User: The target is single-stranded DNA-binding protein.

Target sequence: MKITITSQHVNEKHWEKQGRSGIIRTQEASAETPKFRQTVRLDLGKEPPYENGVYEYNLEDNVAVNRYGDFELPRKPTLVRVDKPAQGVQQPPKAA

Starting minibinder: SDDDDDAFFEEMYRQFRESLRMMREILEELRESGDEEERRELLDALIFFLQLMYSAFAFFAEFMGEEDD

The predicted pose of the binder on its target:
Amino acid sequence: MKITITSQHVNEKHWEKQGRSGIIRTQEASAETPKFRQTVRLDLGKEPPYENGVYEYNLEDNVAVNRYGDFELPRKPTLVRVDKPAQGVQQPPKAA
Amino acid sequence: SDDDDDAFFEEMYRQFRESLRMMREILEELRESGDEEERRELLDALIFFLQLMYSAFAFFAEFMGEEDD
């Protein structure tokens, strides 16, 4: 599935409730197949935004199976950049 | 202000509902698709929107003050 990113803007929202706080950081992207196109917001966590470009999402890069045999999905998707010649798999750095 | 927090929450909730709608449409397309490459594309899309919904659930759990789901 194709993911297109055209903006480096990071939408940041700080929330605070009952002594708890956090920040949500998102980046706009376009998710498309031949049948549809949908604007979405990708959860960045603490990581920098994806570079502008065209990416491919593959379920095999994102679905994991833990040692108990359960499926796991990370909050942040792994995307492979495909709009440059001879590019390998590109993944954002994992948060420490 | 609290009004900004409510607006952000509603926007996240709206995107969650749209993702669910997209998953339903993808499932309908899968029922009609006989082409293996098209089916793979639709399966990737299905899992992608499921991943977005999971991210939204994780946010809602933190915002609502529930620590272990």

Nothing here comes from a binding experiment, as every structure and outcome is a prediction.

How does the binder fare with glutamate 29 to alanine, glutamate 41 to arginine, glutamine 51 to glutamate and serine 55 to alanine?

Reply: This candidate ranks far lower than the start, which remains the reference. It has no reliable placement on the target, so only the old contacts offer clues. In the binder's second helix, Gln51 hydrogen-bonds to target Tyr57, Asn62 and the Pro74 backbone, and Ser55 to target Asp43. Glutamate lacks glutamine's hydrogen-bond donor and alanine lacks serine's hydroxyl, which may matter.

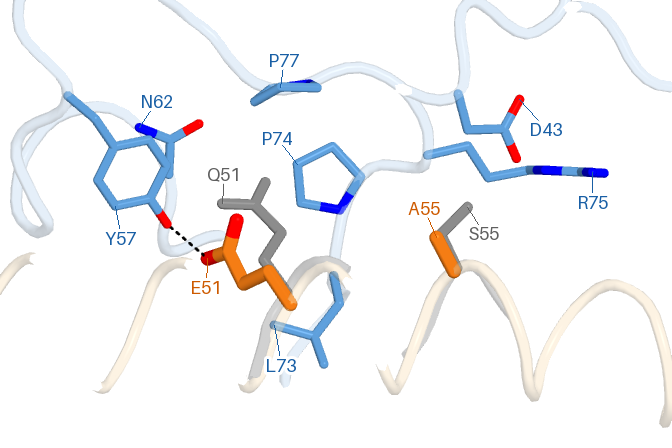
Glutamine 51 to glutamate and serine 55 to alanine near target Asp43, Tyr57 and Asn62, with old side chains gray, new ones orange and target residues blue. Only one of the repeated predictions is pictured each time, with dashes for its possible hydrogen bonds; a bond that most other predictions lack is treated as absent in the text.

User: What about methionine 22 to glutamine, glutamate 38 to aspartate, alanine 45 to tyrosine and leucine 50 to tyrosine?

Reply: It also ranks far lower, with no dependable bound structure. In the reference, binder Met22 and Ala45 rest against target Phe36, Leu50 meets target Leu73, and Glu38 pairs with target Lys35. Added polarity or bulk could disturb these mostly nonpolar contacts.

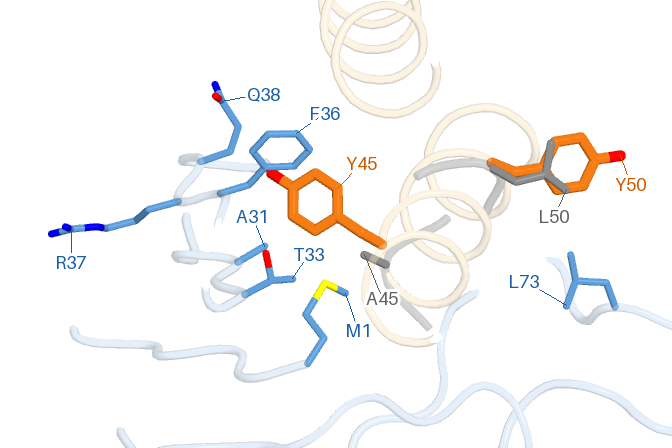
Alanine 45 to tyrosine and leucine 50 to tyrosine near target Met1, Phe36 and Leu73.

User: And methionine 22 to tyrosine, glutamine 51 to valine and alanine 58 to glutamate?

Reply: These are predicted to destabilize the complex greatly. Binder Tyr22 adds a hydrogen bond to target Gln38, and Glu58 still lies against target Arg75. Binder Val51, however, cannot make glutamine's hydrogen bonds, a plausible cost.

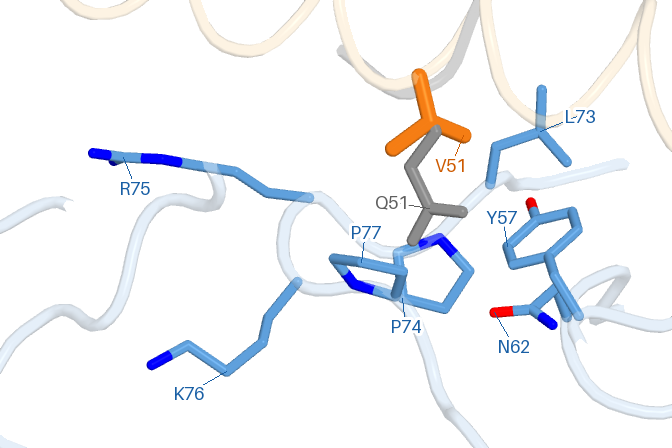
Glutamine 51 to valine near target Tyr57, Asn62 and Pro74.

User: Suppose we take phenylalanine 48 to leucine, leucine 50 to methionine and glutamate 67 to lysine.

Reply: The ranking is about unchanged, and the reference stays. Binder Phe48 fills a hydrophobic patch of target Met1, Ile3, Ala31, Val40, Leu42 and Tyr57, of which leucine reaches only Met1 and Tyr57. Binder Met50 just grazes target Leu73, and position 67 has no lasting contact. New contacts between binder Asp44 and target Met1 may compensate.

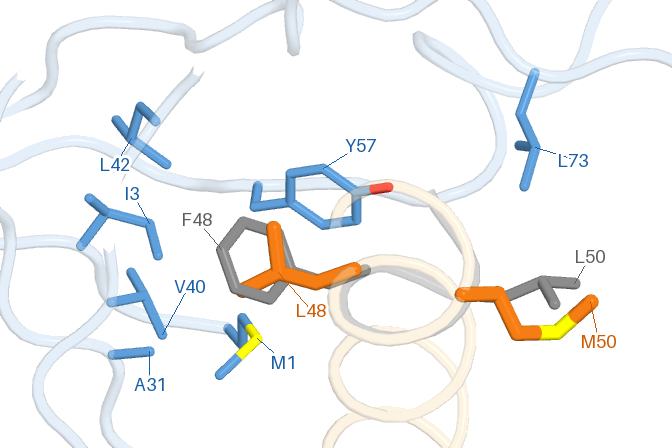
Phenylalanine 48 to leucine and leucine 50 to methionine near target Met1, Tyr57 and Leu73.

User: How about phenylalanine 8 to tyrosine, phenylalanine 48 to methionine, leucine 52 to tryptophan and glutamate 62 to aspartate?

Reply: The candidate ranks far lower. Binder Tyr8 keeps the old contacts, and Met48 retains more than leucine does, so suspicion falls elsewhere. Bulky binder Trp52 shifts from target Val40 to Arg41, while the shorter Asp62 loses target Trp15 and a salt bridge to Arg75.

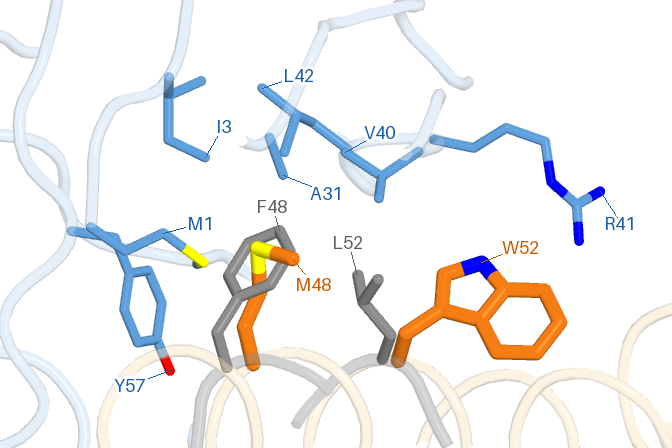
Phenylalanine 48 to methionine and leucine 52 to tryptophan near target Val40, Arg41 and Tyr57.

User: What comes of leucine 43 to methionine, aspartate 44 to alanine, alanine 45 to methionine and leucine 50 to glutamine?

Reply: Together they rank lower. Binder Met45 extends to target Ala31 and Thr33, but Ala44 gives up a hydrogen bond to the target's Leu59 backbone, and Gln50 hardly reaches target Leu73. Those losses may outweigh the extra packing. Binder position 43 stays peripheral.

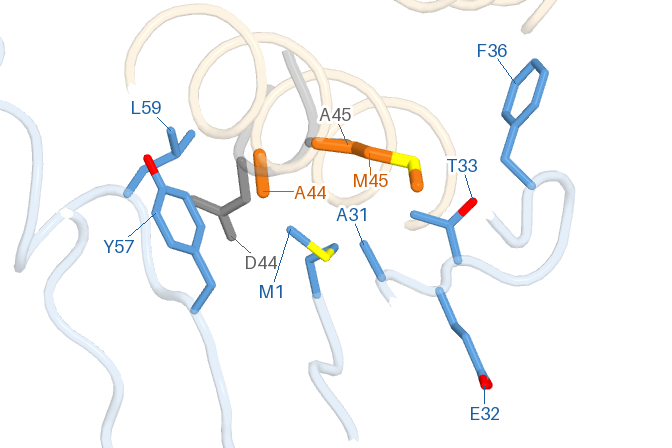
Alanine 45 to methionine and aspartate 44 to alanine near target Met1, Phe36 and Leu59.

User: Consider methionine 22 to valine, aspartate 44 to glutamine, isoleucine 47 to phenylalanine and leucine 52 to aspartate.

Reply: The prediction is a strongly destabilized complex. Binder positions 22, 44 and 47 keep their partners, but Asp52 loses target Val40. Putting a charge beside that nonpolar side chain may be costly.

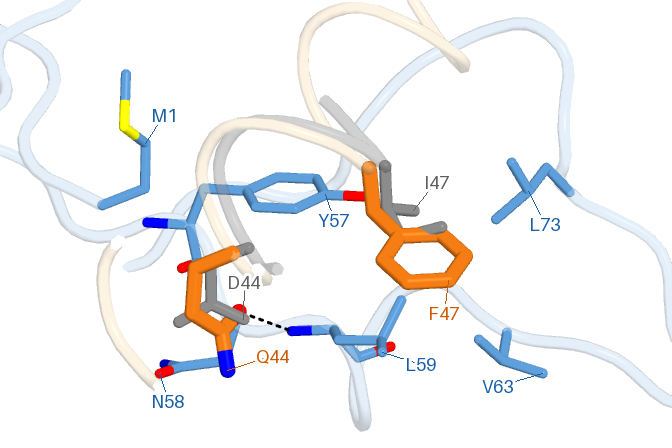
Aspartate 44 to glutamine and isoleucine 47 to phenylalanine near target Met1, Asn58 and Leu59.

User: And methionine 12 to arginine, glutamate 62 to arginine and glutamate 67 to isoleucine?

Reply: This candidate ranks higher and becomes the reference, with all three swaps carried forward. Binder Arg12, in the first helix, forms a salt bridge with target Asp43 where methionine had no steady partner. Binder Arg62 stays against target Trp15 and trades the Arg75 salt bridge for hydrogen bonds with target Arg20 and Ser21. Binder Ile67 makes no stable contact, so the arginines are the likelier contributors.

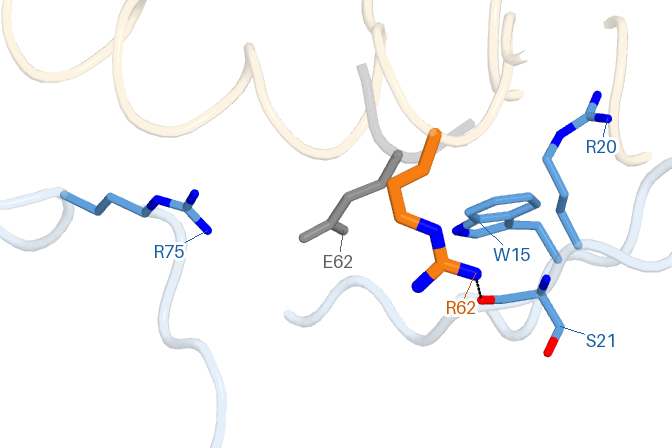
Glutamate 62 to arginine near target Trp15, Arg20, Ser21 and Arg75.

User: From there, what about isoleucine 47 to arginine, serine 55 to alanine and glutamate 66 to lysine?

Reply: It ranks lower than the new reference. Binder Arg47 reaches the target's Asn62 backbone while binder Gln51 loses that residue, suggesting competition. Binder Ala55 cannot hydrogen-bond to target Asp43, and position 66 stays unengaged.

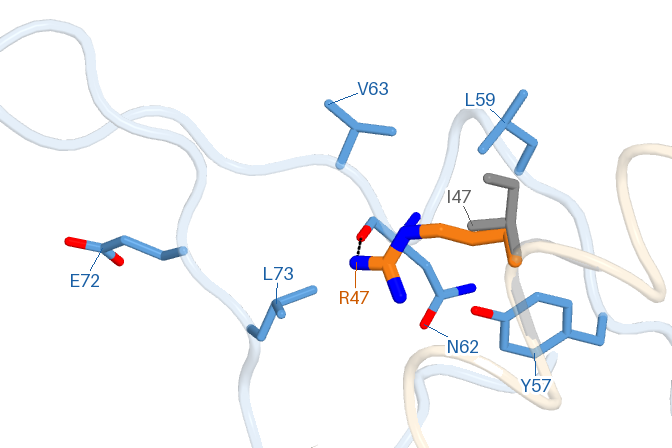
Isoleucine 47 to arginine near target Tyr57, Leu59 and Asn62.

User: How do serine 19 to tyrosine, glutamate 28 to arginine, leucine 52 to glutamine and phenylalanine 59 to isoleucine do?

Reply: They are predicted to stabilize the complex, and all four enter the reference. Unlike the small serine, binder Tyr19 reaches the target, covering Val40 and hydrogen-bonding to the Arg41 backbone. That may make up for binder Gln52 leaving target Val40. Binder Ile59 keeps target Ile24 and exchanges Trp15 for Asp43, while Arg28 has no partner. No swap is isolated, so none can claim the gain.

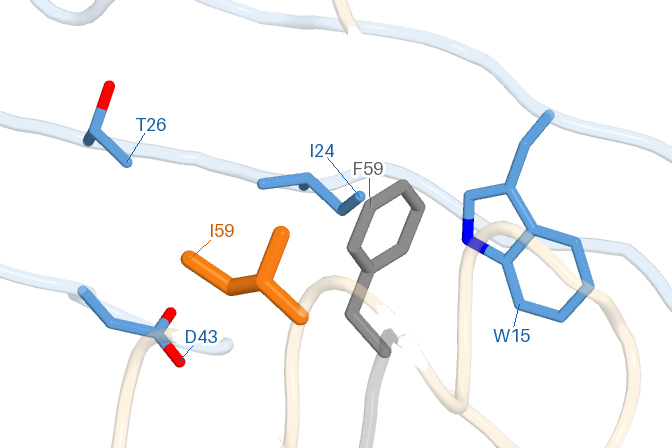
Phenylalanine 59 to isoleucine near target Trp15, Ile24 and Asp43.

User: What of aspartate 5 to glycine, glutamine 15 to leucine, glutamate 38 to aspartate and aspartate 44 to glutamate?

Reply: That combination ranks far lower. Binder Gly5 forfeits salt bridges to target Lys13 and Lys17, and Asp38 falls short of target Lys35. Binder Leu15 still meets target Arg41, and Glu44 adds contacts but remains near the like-charged target Glu60. The lost charge pairs are the likely cost.

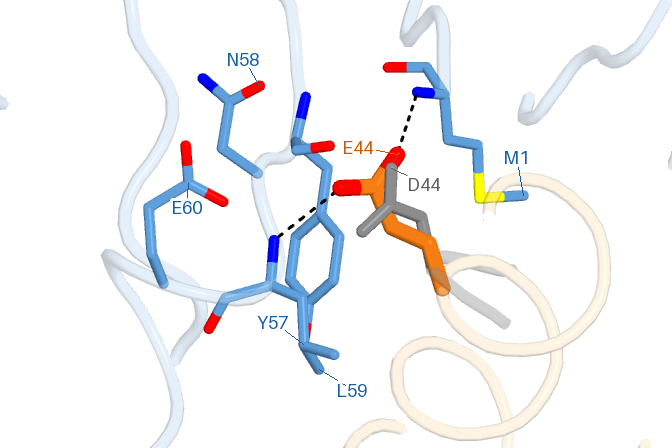
Aspartate 44 to glutamate near target Met1, Leu59 and Glu60.

User: And aspartate 2 to glutamate, isoleucine 47 to phenylalanine and aspartate 69 to asparagine?

Reply: A large destabilization is predicted. Binder Phe47 keeps target Leu59 but trades Leu73 for Val63. At the binder's tail, Asn69 lets go of target Trp15, Gly22 and the Ile23 backbone. Either change could matter, whereas binder position 2 has no steady contact.

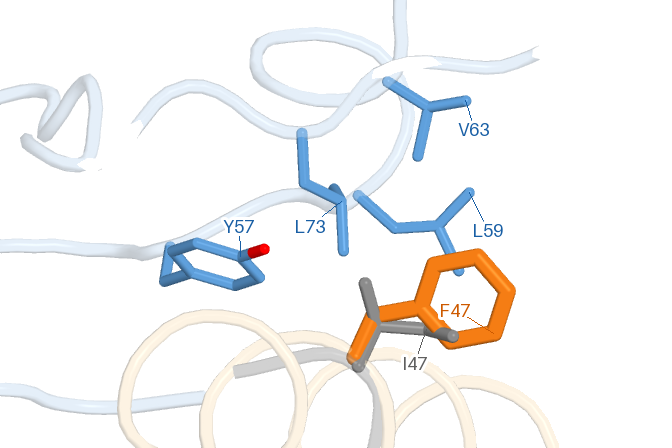
Isoleucine 47 to phenylalanine near target Leu59, Val63 and Leu73.

User: What happens with phenylalanine 48 to tyrosine, arginine 62 to methionine and aspartate 69 to glutamate?

Reply: The candidate ranks far below the reference. Binder Tyr48 keeps most contacts but brings a hydroxyl into a hydrophobic patch. Binder Met62 loses target Trp15 and the salt bridge that arginine makes with target Asp43 in this reference, and Glu69 detaches. Any of these might contribute.

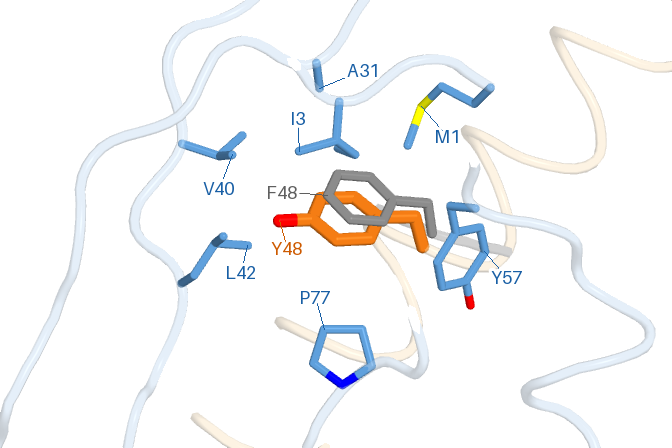
Phenylalanine 48 to tyrosine near target Ile3, Val40, Leu42 and Tyr57.

User: How about aspartate 5 to glycine, glutamine 15 to glycine and glutamine 52 to lysine?

Reply: These rank much lower. Binder Lys52 hydrogen-bonds to the target's Arg41 backbone, while binder Tyr19 loses that bond and target Val40. The glycines give up the binder's salt bridges at position 5 and its packing against target Arg41 at position 15, and may also loosen the first helix.

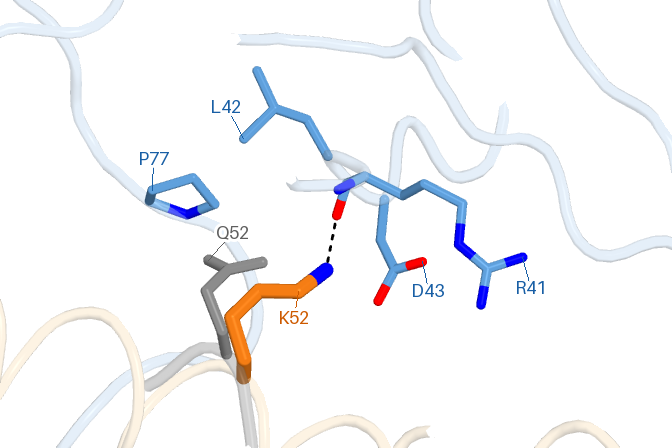
Glutamine 52 to lysine near target Arg41, Leu42 and Pro77.

User: Suppose aspartate 44 to phenylalanine, leucine 50 to valine, glutamine 51 to leucine and aspartate 68 to glutamine.

Reply: The set is predicted to destabilize the complex severely. Binder Leu51 cannot hydrogen-bond to target Tyr57 or the Pro74 and Lys76 backbones. Binder Phe44, Val50 and Gln68 lose target Leu59, Leu73 and Arg20, respectively, so the damage is probably shared.

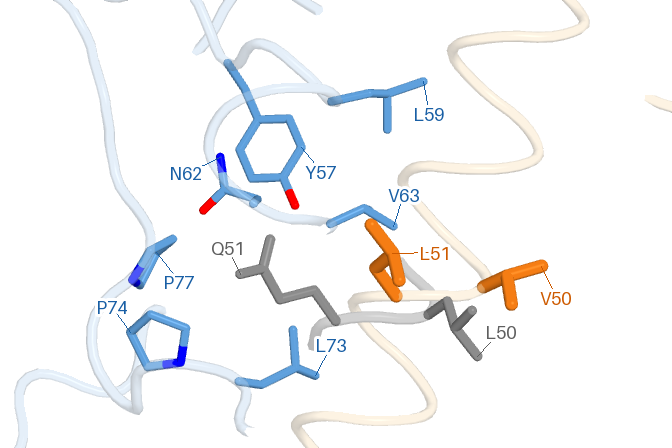
Glutamine 51 to leucine and leucine 50 to valine near target Tyr57, Leu73 and Pro74.

User: And aspartate 5 to proline, leucine 43 to isoleucine and arginine 62 to lysine?

Reply: It ranks far lower. Binder Pro5 loses the salt bridges to target Lys13 and Lys17, while Ile43 stays marginal. Binder Lys62 keeps the positive charge yet misses target Asp43 and only brushes Trp15, hinting that arginine's reach and flat head matter.

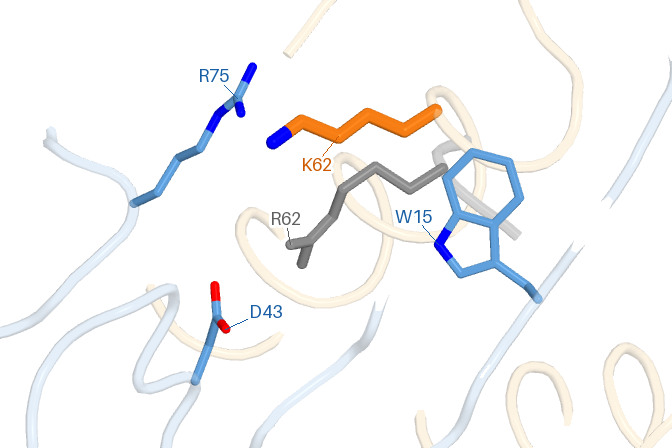
Arginine 62 to lysine near target Trp15, Asp43 and Arg75.

User: What about isoleucine 26 to leucine, arginine 40 to glutamate and phenylalanine 49 to tryptophan?

Reply: A much less stable complex is predicted. Binder Leu26 keeps target Phe36, but the larger Trp49 loses it. Binder Glu40 reverses the charge that paired with target Glu60, another plausible penalty.

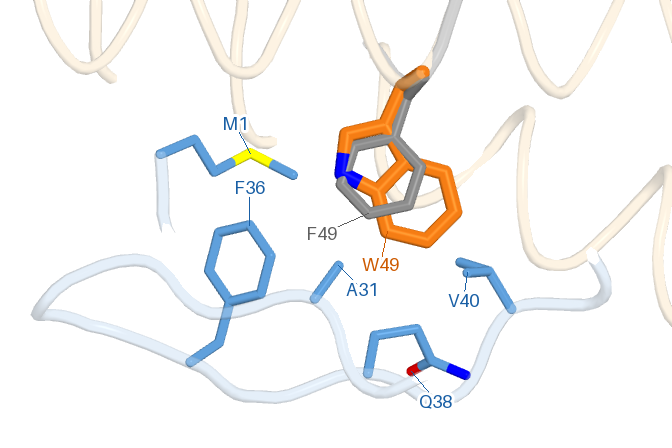
Phenylalanine 49 to tryptophan near target Phe36, Gln38 and Val40.

User: Which design is best overall?

Reply: The reference that introduced binder Tyr19, which also carries Arg12, Arg28, Gln52, Ile59, Arg62 and Ile67. It ranks higher than the start, and its interface is predicted with confidence.

Final sequence: SDDDDDAFFEERYRQFREYLRMMREILRELRESGDEEERRELLDALIFFLQQMYSAFAIFARFMGEIDD

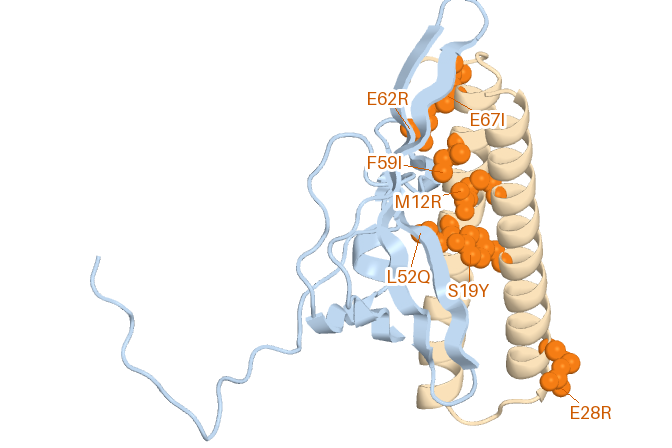
The final complex, with the target pale blue, the binder pale orange and side chains that differ from the start as orange spheres.

User: So what does this target want from a binder?

Reply: The predictions favor a hydrophobic center with well-placed polar groups around it, though swaps always come in groups, so individual preferences are inferences. Binder Phe48 covers the patch around target Val40 and Tyr57, and a candidate with leucine there holds its rank. Binder Met22, Ile26 and Phe49 cover target Phe36, while Ile47 and Leu50 meet target Leu73.

Among the binder's polar positions, the predictions favor glutamine at 51 and aspartate at 44 for hydrogen bonds, tyrosine at 19 to span target Val40 and Arg41, and arginine at 62 between target Trp15 and Asp43. Binder Asp5, Glu38 and Asp68 answer the target's lysines and Arg20, Arg40 pairs with target Glu60, and Asp69 holds the tail near target Trp15.

They disfavor candidates that replace binder Gln51, strip those charge pairs, enlarge positions 47 or 49, or put a charge or tryptophan at 52. Even aspartate for glutamate, or lysine for arginine, can lose a salt bridge here.